# Antibody substitutions against an OmpR-family response regulator

An isoleucine on the target's last helix meets aromatic rings from both chains of the starting antibody Fv. The target is a DNA-binding response regulator of the OmpR family, from the Rhizobium/Agrobacterium group.

Target sequence: MRYQRSRVLKLPLAPTIVAIAKDSALLRSLAFALEAHGYLVKPFRSWKSAKDSTRGAFCVVLDDNLPAADKVAWLADREPGVGTVLLSEDDLELAGRDPGVIVLNKPLAGPDVVTALAILKARAT

Starting design: VH: QVQLVQSGAEVRKPGASVTVSCKTSGYTIRKSNIVWVRQAPGQGLEWMGVIEKNGTYSYFAQKFKGRVTLTRDTSTSTVFMELSSLRSDDTAIYYCAREVRFYWANFSFRIITFWGQGTLVTVSS VL: DIVMTQSPLSLPVTPGEAASISCRSSQSLEYPNGYNGVDWYLQKPGQSPQLLIYLASNRYTGVPHRFSGSGSGTEFTLKISRVEAEDVGVYYCMQNLKVDTFGQGTKVEIK

The two are predicted to dock like this:
Amino acid sequence: MRYQRSRVLKLPLAPTIVAIAKDSALLRSLAFALEAHGYLVKPFRSWKSAKDSTRGAFCVVLDDNLPAADKVAWLADREPGVGTVLLSEDDLELAGRDPGVIVLNKPLAGPDVVTALAILKARAT
Amino acid sequence: QVQLVQSGAEVRKPGASVTVSCKTSGYTIRKSNIVWVRQAPGQGLEWMGVIEKNGTYSYFAQKFKGRVTLTRDTSTSTVFMELSSLRSDDTAIYYCAREVRFYWANFSFRIITFWGQGTLVTVSS
Amino acid sequence: DIVMTQSPLSLPVTPGEAASISCRSSQSLEYPNGYNGVDWYLQKPGQSPQLLIYLASNRYTGVPHRFSGSGSGTEFTLKISRVEAEDVGVYYCMQNLKVDTFGQGTKVEIK
Repeated sequence: MRYQRSRVLKLPLAPTIVAIAKDSALLRSLAFALEAHGYLVKPFRSWKSAKDSTRGAFCVVLDDNLPAADKVAWLADREPGVGTVLLSEDDLELAGRDPGVIVLNKPLAGPDVVTALAILKARAT
Repeated sequence: QVQLVQSGAEVRKPGASVTVSCKTSGYTIRKSNIVWVRQAPGQGLEWMGVIEKNGTYSYFAQKFKGRVTLTRDTSTSTVFMELSSLRSDDTAIYYCAREVRFYWANFSFRIITFWGQGTLVTVSS
Repeated sequence: DIVMTQSPLSLPVTPGEAASISCRSSQSLEYPNGYNGVDWYLQKPGQSPQLLIYLASNRYTGVPHRFSGSGSGTEFTLKISRVEAEDVGVYYCMQNLKVDTFGQGTKVEIK
């Protein structure tokens, strides 16, 4: 009647965020802020290195300050059903947006990113 | 750690002008939209105007047009609100607050977060 | 300007009771996509305002689940399912469809 010692413990449900930016300070700031709100953050410096980790992720946080080739690849290859928070310097309204993408204007604070994630989560229900 | 720190209390006579400063801190909040809201003693909140992050444009409630000037010093991350031709009914606590914009689902929306501590301006003879 | 009218203006409550605050606008606050440009703020005694609800029904980060917002068009409601002592203060609705305007405020206090 005793359980096996090798039995996998049930881990807390921590939704995974794939964070993608060239700026390492931005990645550290995102990780700090989002982990304080119960997310597990996986940081990457390119779309190519990140794309396989987006399968099953709760959301992608993508810095618009990536090379154009990365952004084109992201648009072409992004995982269906996984929402994206796009961090942008532009404050122009972008008509015709994919409803799975929310644009957050920089400059920003951690709570702004959390707010964007909450909006995308509410959409998925 | 976003903070908005306002200048200290002011006393003025009718017909004078007053300037209230609002200094932002936190590396991601150098140029944000800054909203000004006032509250007369025992009264509700009154939206006054906003200075936008990406230009010299300011927008004001009709009541304040011609008397309120908003300016920005980006080198010190400080916004200034000047109210001219003061009257006794301008006695109020004046707040600055940071506004952030989101683009999603073919619309944009804004929320006001991170408020300054308020500045009491007293206008009396 | 869009006029925002709150009721009641004063709301004494016993801790643990539900509270309901209504806000009516002089014109529809609905965007073409069906979202409503209404936010709710709390100003606790001696403090600056803080955001509770945005887009009529979305809780801001860190806001307890006892707060909820609802409504559309011209009629909006903030509910507190079980009022706690720390919920004392003045509640404001605000529209941001056009030039922002606040309601008059509803003072919630312990009786």

Numbering is sequential along each chain. All structures and binding effects here are computed from modelled interfaces, not measured.

That isoleucine, target Ile119, touches heavy-chain Trp104 and Phe109 and light-chain Tyr54. Nearby, heavy-chain Phe102 lies between strand and helix, while heavy-chain Arg101 and Tyr103 pair their backbones with the target strand. Heavy-chain Arg98 forms a salt bridge with target Asp112. Each step modifies the best design so far, called the parent.

## Step 1: Heavy-chain Trp104Thr + Asn106Gly

Once Trp104Thr + Asn106Gly is introduced, the predicted interaction weakens. In CDR-H3, tryptophan spans target Ile102, Ile119 and Arg123 and hydrogen-bonds to the Pro99 backbone. Threonine keeps only Ile102 of these. It adds a hydrogen bond to the backbone of target Val101, as glycine does to Gly96, but these apparently cannot replace the ring's broad nonpolar surface. The parent stays.

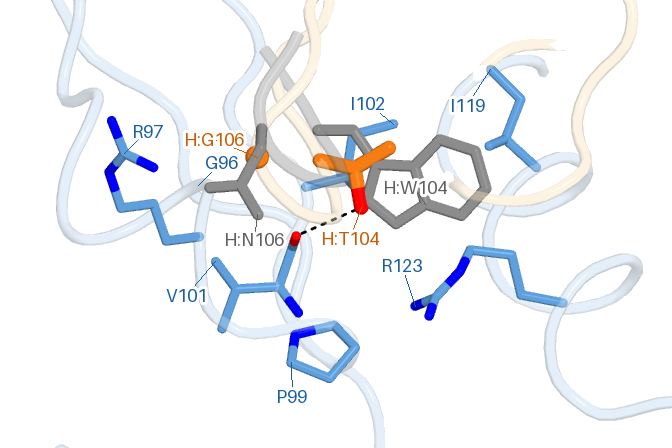
Heavy-chain Trp104Thr + Asn106Gly near target Gly96, Ile102 and Ile119, with old side chains gray, new ones orange and target residues blue. Throughout, dashed lines are the polar contacts of just the one model drawn; the description keeps to bonds found in a majority of the models.

## Step 2: Heavy-chain Arg101Glu + Trp104Pro

Mutant Arg101Glu + Trp104Pro shows greatly diminished predicted binding. The parent's arginine pairs its backbone with target Asn105, but the variant cannot be placed reliably. Proline removes the aromatic ring and may distort the loop, while glutamate brings negative charge toward an acidic region. Either could be responsible, and neither is kept.

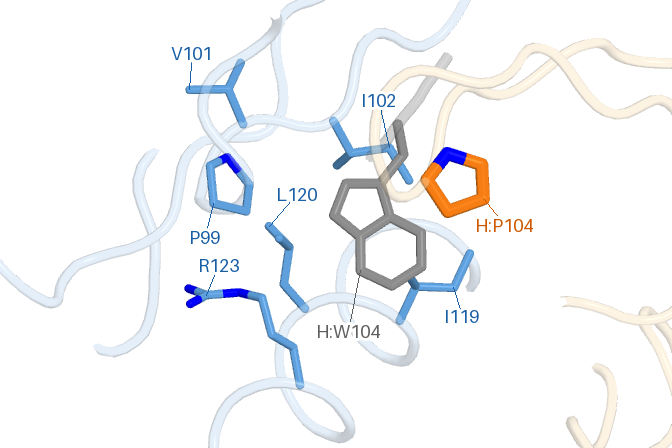
Heavy-chain Trp104Pro, overlaid on the parent's pose, near target Ile102, Ile119 and Arg123.

## Step 3: Heavy-chain Phe109Leu + Phe114Trp

For the Phe109Leu + Phe114Trp variant, computed binding strength stays about the same. Leucine still meets target Ile119, and tryptophan still meets target Ala109, suggesting that both spots accept other hydrophobic shapes. Elsewhere, light-chain Tyr35 gains a hydrogen bond while heavy-chain Thr28 and Arg101 lose theirs. The parent is retained.

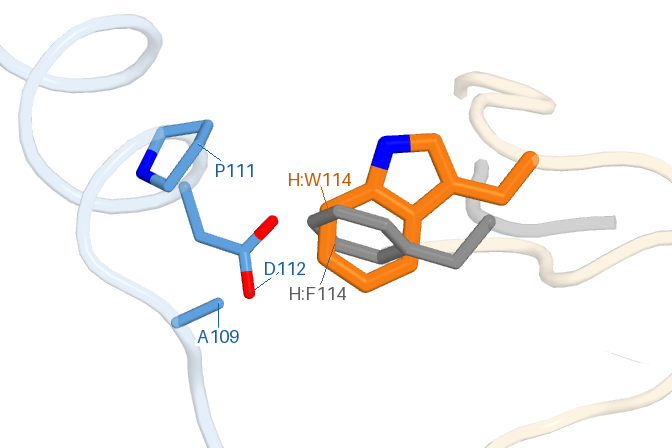
Heavy-chain Phe114Trp beside target Ala109, Pro111 and Asp112.

## Step 4: Heavy-chain Trp104Phe + Ser108Asn

Once Trp104Phe + Ser108Asn is introduced, the modelled interaction persists essentially unaltered. Phenylalanine gives up the hydrogen bond to target Pro99 but keeps tryptophan's packing partners and adds Val101 and Leu120, plausibly an even trade. Neither residue at heavy-chain 108 engages the target consistently. The pair is not adopted.

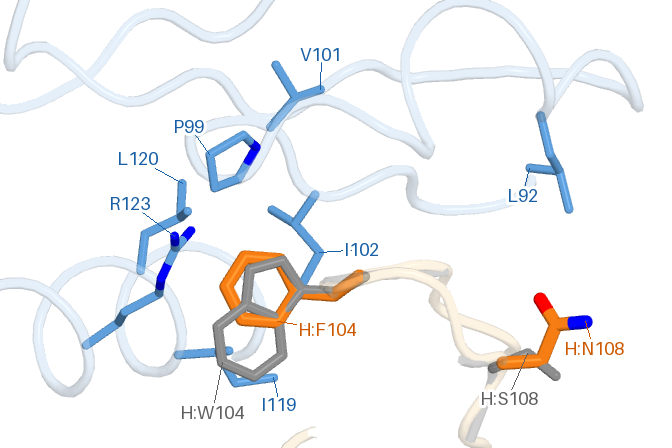
Heavy-chain Trp104Phe + Ser108Asn with target Val101, Ile102, Ile119 and Leu120.

## Step 5: Heavy-chain Lys31Leu + Asn106Gly

Mutant Lys31Leu + Asn106Gly shows enhanced predicted binding and becomes the parent. Direct contacts explain little: leucine, like lysine, only grazes target Pro107, and glycine brushes target Arg97 much as asparagine does. Elsewhere, heavy-chain Lys53 gains a hydrogen bond to target Asn105, and heavy-chain Trp104 settles against target Pro99. Glycine's flexibility may help the loop fit, though its contribution is not isolated.

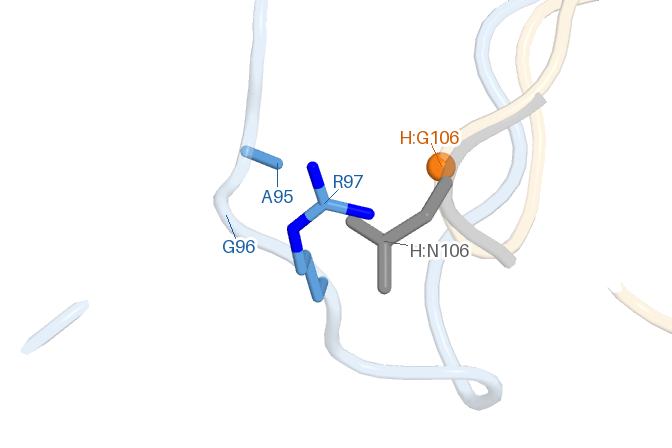
Heavy-chain Asn106Gly beside target Ala95, Gly96 and Arg97.

## Step 6: Heavy-chain Val100Ile + Ser108Tyr

For the Val100Ile + Ser108Tyr variant, predicted binding strength shrinks sharply. Isoleucine rests on target Asp112 as valine does, and tyrosine newly reaches target Asp91. However, heavy-chain Phe109 leaves target Ile119, and heavy-chain Lys53 loses its bond to target Asn105. The added bulk may shift CDR-H3 unfavorably, despite some new packing elsewhere. The parent stays.

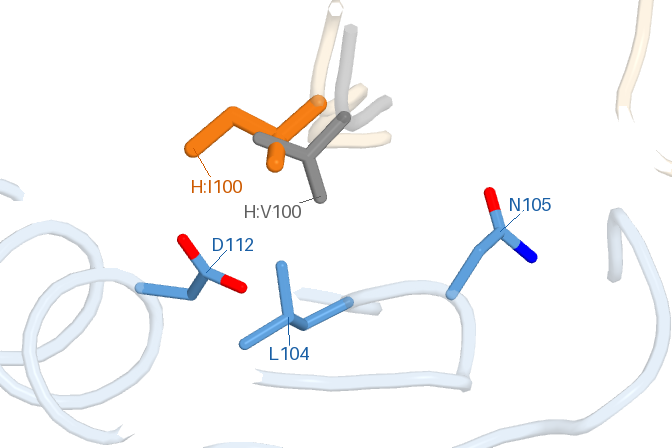
Heavy-chain Val100Ile near target Leu104, Asn105 and Asp112.

## Step 7: Heavy-chain Ser32Gln + Trp104Thr

Once Ser32Gln + Trp104Thr is introduced, the computed interaction weakens. Where serine merely skims target Pro107, glutamine hydrogen-bonds to the backbones of Asn105 and Pro107. Threonine bonds to target Val101 and Arg123 but gives up tryptophan's hold on Pro99 and Ile119, and heavy-chain Arg101 loses its backbone pairing. Again, extra hydrogen bonds seem a poor exchange for aromatic packing, perhaps because polar groups must first shed water. Neither substitution is kept.

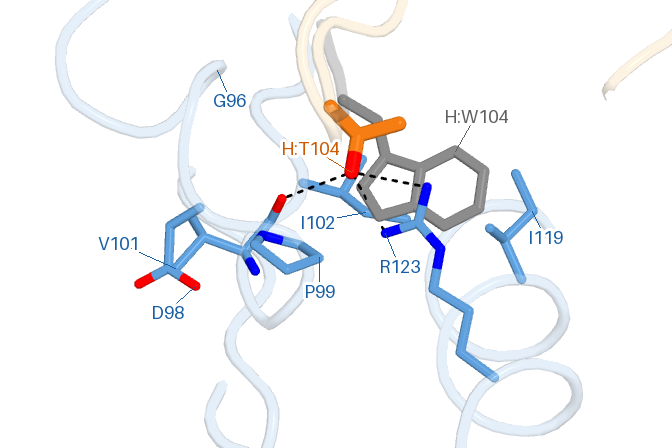
Heavy-chain Trp104Thr among target Pro99, Val101, Ile102 and Arg123.

## Step 8: Heavy-chain Arg98Thr + light-chain Tyr54Trp

Mutant Arg98Thr + Tyr54Trp has severely diminished predicted binding and is discarded. No dependable model of the complex emerges, so only the old contacts offer clues. Threonine cannot reproduce arginine's salt bridge to target Asp112, and tryptophan may be too large where the framework tyrosine lies against target Thr115 and Ile119.

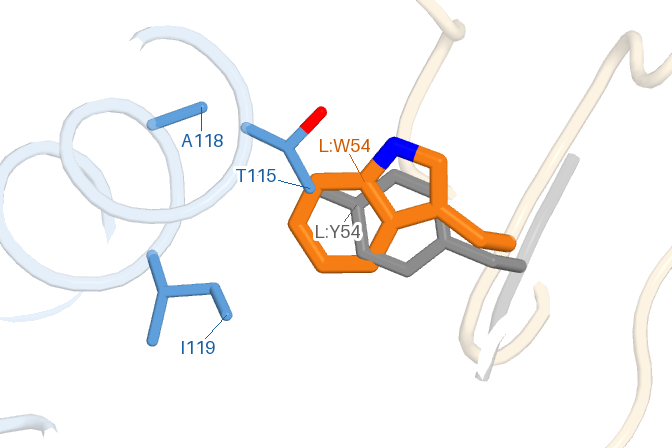
Light-chain Tyr54Trp with target Thr115, Ala118 and Ile119.

## Step 9: Heavy-chain Arg98Pro + Thr113Ile

For the Arg98Pro + Thr113Ile variant, expected binding strength falls steeply, and the parent stands. The new binding geometry is uncertain. The original threonine only brushes target Asp112, whereas arginine pairs with its charge. Losing that salt bridge is common to this step and the previous one, which suggests it matters, although proline could also deform the base of CDR-H3.

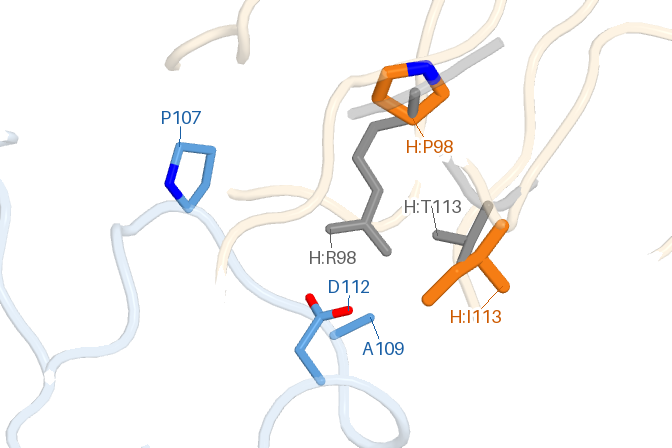
Heavy-chain Arg98Pro + Thr113Ile, overlaid on the parent's pose, near target Pro107, Ala109 and Asp112.

## Step 10: Heavy-chain Ser32Ile + Phe102Arg

Once Ser32Ile + Phe102Arg is introduced, the predicted interaction weakens drastically, leaving no trustworthy bound arrangement. Serine is peripheral, but phenylalanine nestles among target Ile102, Leu104, Thr115 and Ala116. Burying a charge in this largely nonpolar groove would be costly, making arginine the likelier cause. The pair is dropped.

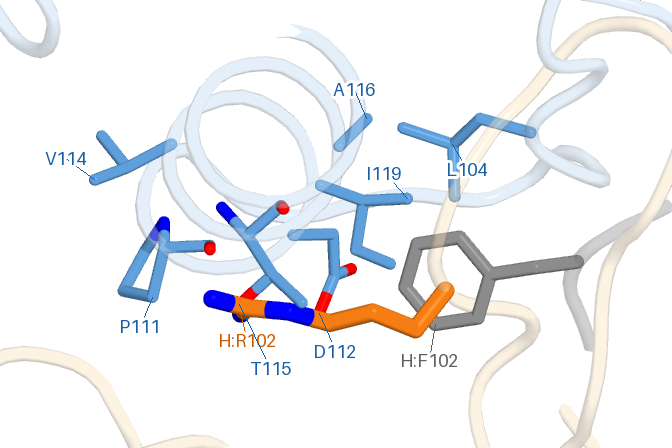
Heavy-chain Phe102Arg, overlaid on the parent's pose, among target Leu104, Thr115 and Ala116.

## Step 11: Heavy-chain Thr28Phe + Tyr103Trp

Mutant Thr28Phe + Tyr103Trp shows strongly diminished computed binding. Phenylalanine adds packing against target Leu26 and Ser29 but lacks threonine's hydroxyl for bonding to the Leu108 backbone. Tryptophan keeps the pairing with target Val103 and reaches Asp91 and Glu93. Meanwhile, hydrogen bonds from heavy-chain Lys53 to target Asn105 and from light-chain Thr61 to target His37 disappear. The larger rings may gain local contact at the expense of overall fit. The parent stays.

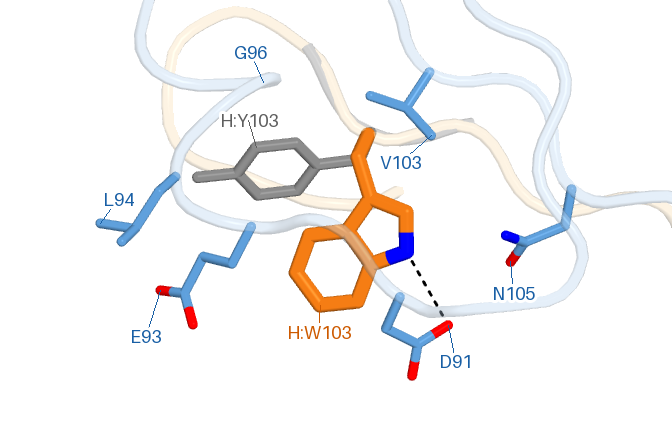
Heavy-chain Tyr103Trp beside target Asp91, Glu93 and Val103.

## Step 12: Heavy-chain Leu31Ile + Trp104Tyr

For the Leu31Ile + Trp104Tyr variant, predicted binding strength grows, and it becomes the parent. Tyrosine releases target Pro99 but covers Val101 and Leu120 as well as Ile102, Ile119 and Arg123. Isoleucine, like leucine, scarcely meets target Pro107. Heavy-chain Arg30 and Lys53 now form salt bridges with target Glu89, while hydrogen bonds to target Leu108 and from heavy-chain Lys53 to target Asn105 lapse. Both the ring's fit and the charge pairs may contribute, so neither substitution earns sole credit.

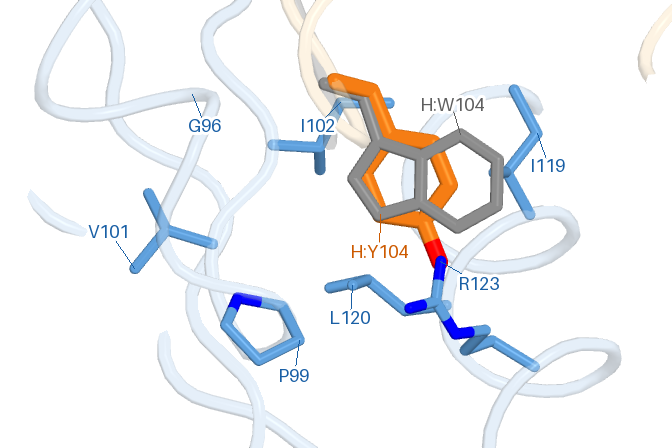
Heavy-chain Trp104Tyr among target Val101, Ile102, Ile119, Leu120 and Arg123.

## Step 13: Heavy-chain Tyr104Phe + light-chain Tyr60Ile

Once Tyr104Phe + Tyr60Ile is introduced, the modelled interaction weakens greatly. Phenylalanine misses target Val101 and Leu120, and the CDR-L2 isoleucine loses a faint contact with target Pro111. Heavy-chain Lys53 also loses its salt bridge, and heavy-chain Arg98 its hydrogen bond to target Pro107. Since phenylalanine is tolerated in step 4, the missing hydroxyl may be only part of the story, with the light-chain change also contributing. Neither is kept.

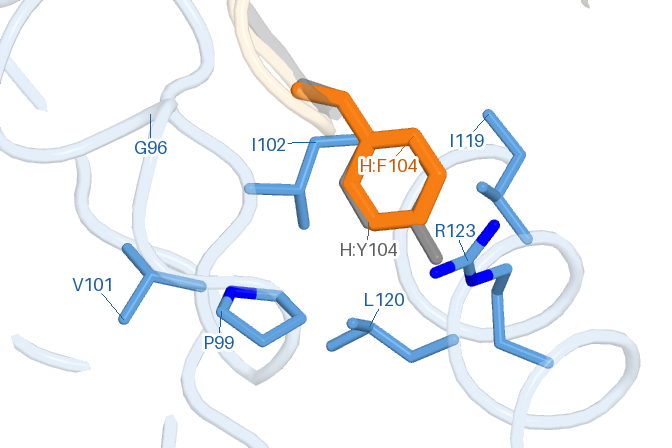
Heavy-chain Tyr104Phe near target Val101, Ile102, Ile119 and Leu120.

## Step 14: Heavy-chain Ser32Tyr + light-chain Tyr54Asp

Mutant Ser32Tyr + Tyr54Asp has sharply diminished predicted binding, and its placement on the target is unresolved. Aspartate substitutes a short, charged group for the ring covering target Thr115 and Ile119, probably a poor match for that surface. The new heavy-chain tyrosine could also crowd target Pro107, which serine just reaches. The parent is retained.

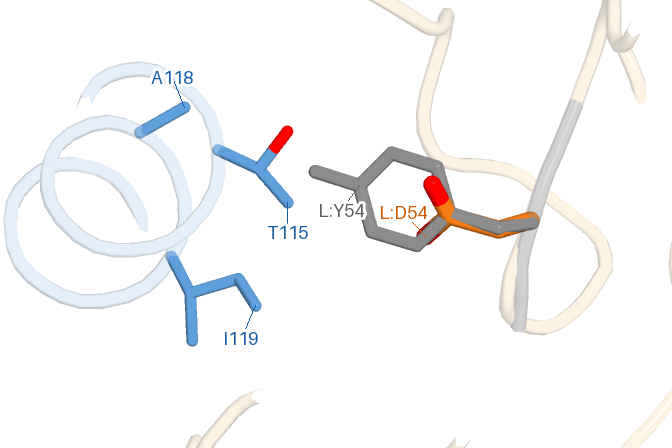
Light-chain Tyr54Asp, overlaid on the parent's pose, beside target Thr115, Ala118 and Ile119.

## Step 15: Heavy-chain Ser32Gln + light-chain Tyr35Phe

For the Ser32Gln + Tyr35Phe variant, computed binding strength shrinks. This time glutamine, like serine, only skims target Pro107. The CDR-L1 ring moves from grazing target Ile119 to resting on Arg123. Heavy-chain Arg101 gains a salt bridge to target Asp91, but heavy-chain Lys53 loses its own and heavy-chain Phe114 leaves target Pro111. These mixed changes do not clearly explain the decline. The parent stays.

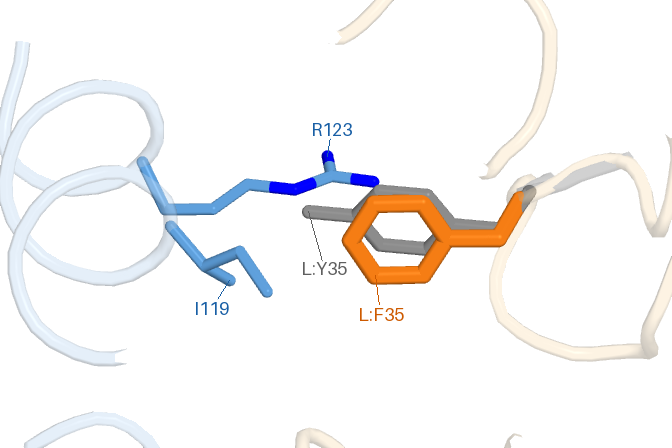
Light-chain Tyr35Phe with target Ile119 and Arg123.

## Step 16: Heavy-chain Tyr103Ile + Tyr104Ile

Once Tyr103Ile + Tyr104Ile is introduced, the predicted interaction weakens. Heavy-chain Ile103 preserves the backbone pairing with target Val103 but loses tyrosine's hydrogen bond to Asp91 and its contact with Glu93. Heavy-chain Ile104 falls short of target Val101 and Leu120, and heavy-chain Phe102 slips off target Ile102. Hydrophobicity alone apparently cannot replace the tyrosines' reach and polarity. The pair is not adopted.

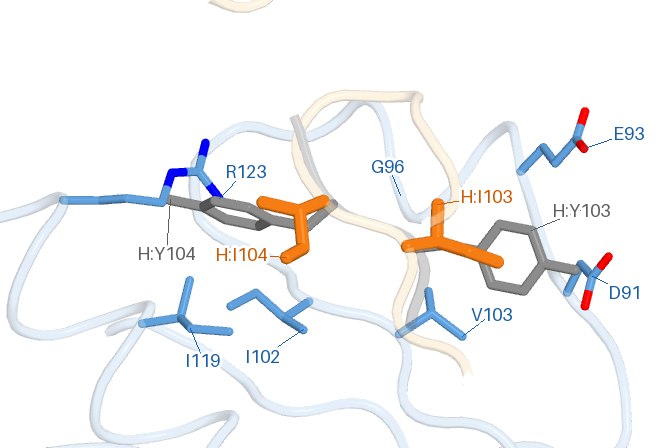
Heavy-chain Tyr103Ile + Tyr104Ile near target Asp91, Glu93, Val103 and Ile119.

## The resulting design

The best design comes from step 12 and is predicted to bind far better than the start, with a confidently modelled interface. It carries heavy-chain Lys31Ile + Trp104Tyr + Asn106Gly.

Final design: VH: QVQLVQSGAEVRKPGASVTVSCKTSGYTIRISNIVWVRQAPGQGLEWMGVIEKNGTYSYFAQKFKGRVTLTRDTSTSTVFMELSSLRSDDTAIYYCAREVRFYYAGFSFRIITFWGQGTLVTVSS VL: DIVMTQSPLSLPVTPGEAASISCRSSQSLEYPNGYNGVDWYLQKPGQSPQLLIYLASNRYTGVPHRFSGSGSGTEFTLKISRVEAEDVGVYYCMQNLKVDTFGQGTKVEIK

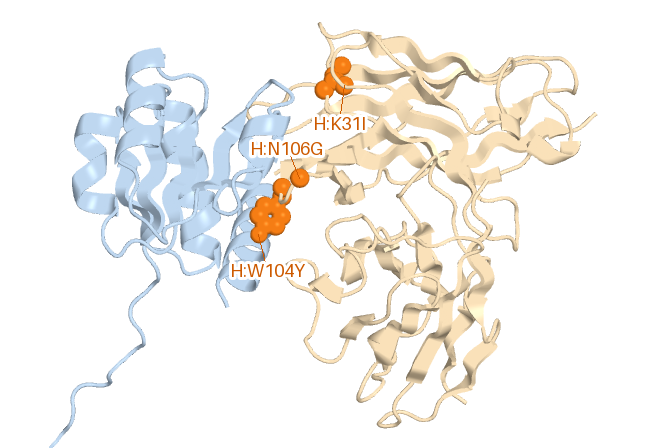
The whole final complex, with the target pale blue, the binder pale orange and side chains that differ from the start as orange spheres.

## What this target wants

Because substitutions come in pairs, preferences at single positions are inferences. The predictions favor an aromatic CDR-H3 core: heavy-chain Phe102 in the nonpolar groove, Tyr103 along the target strand, and a ring at heavy-chain 104, tyrosine in the best design, spanning target Ile102 and Ile119. Light-chain Tyr54 and hydrophobic residues at heavy-chain 109 and 114 extend this packing.

Around that core, they favor positive charges, with heavy-chain Arg98 facing target Asp112 and heavy-chain Arg30 and Lys53 facing target Glu89. An aliphatic residue at heavy-chain 31 and glycine at heavy-chain 106 accompany the gains.

They disfavor nonaromatic residues at heavy-chain 104, charges at heavy-chain 102 or light-chain 54, and loss of heavy-chain Arg98. Paired increases in bulk at heavy-chain 100 and 108, or 28 and 103, also fare poorly, even though they create new contacts.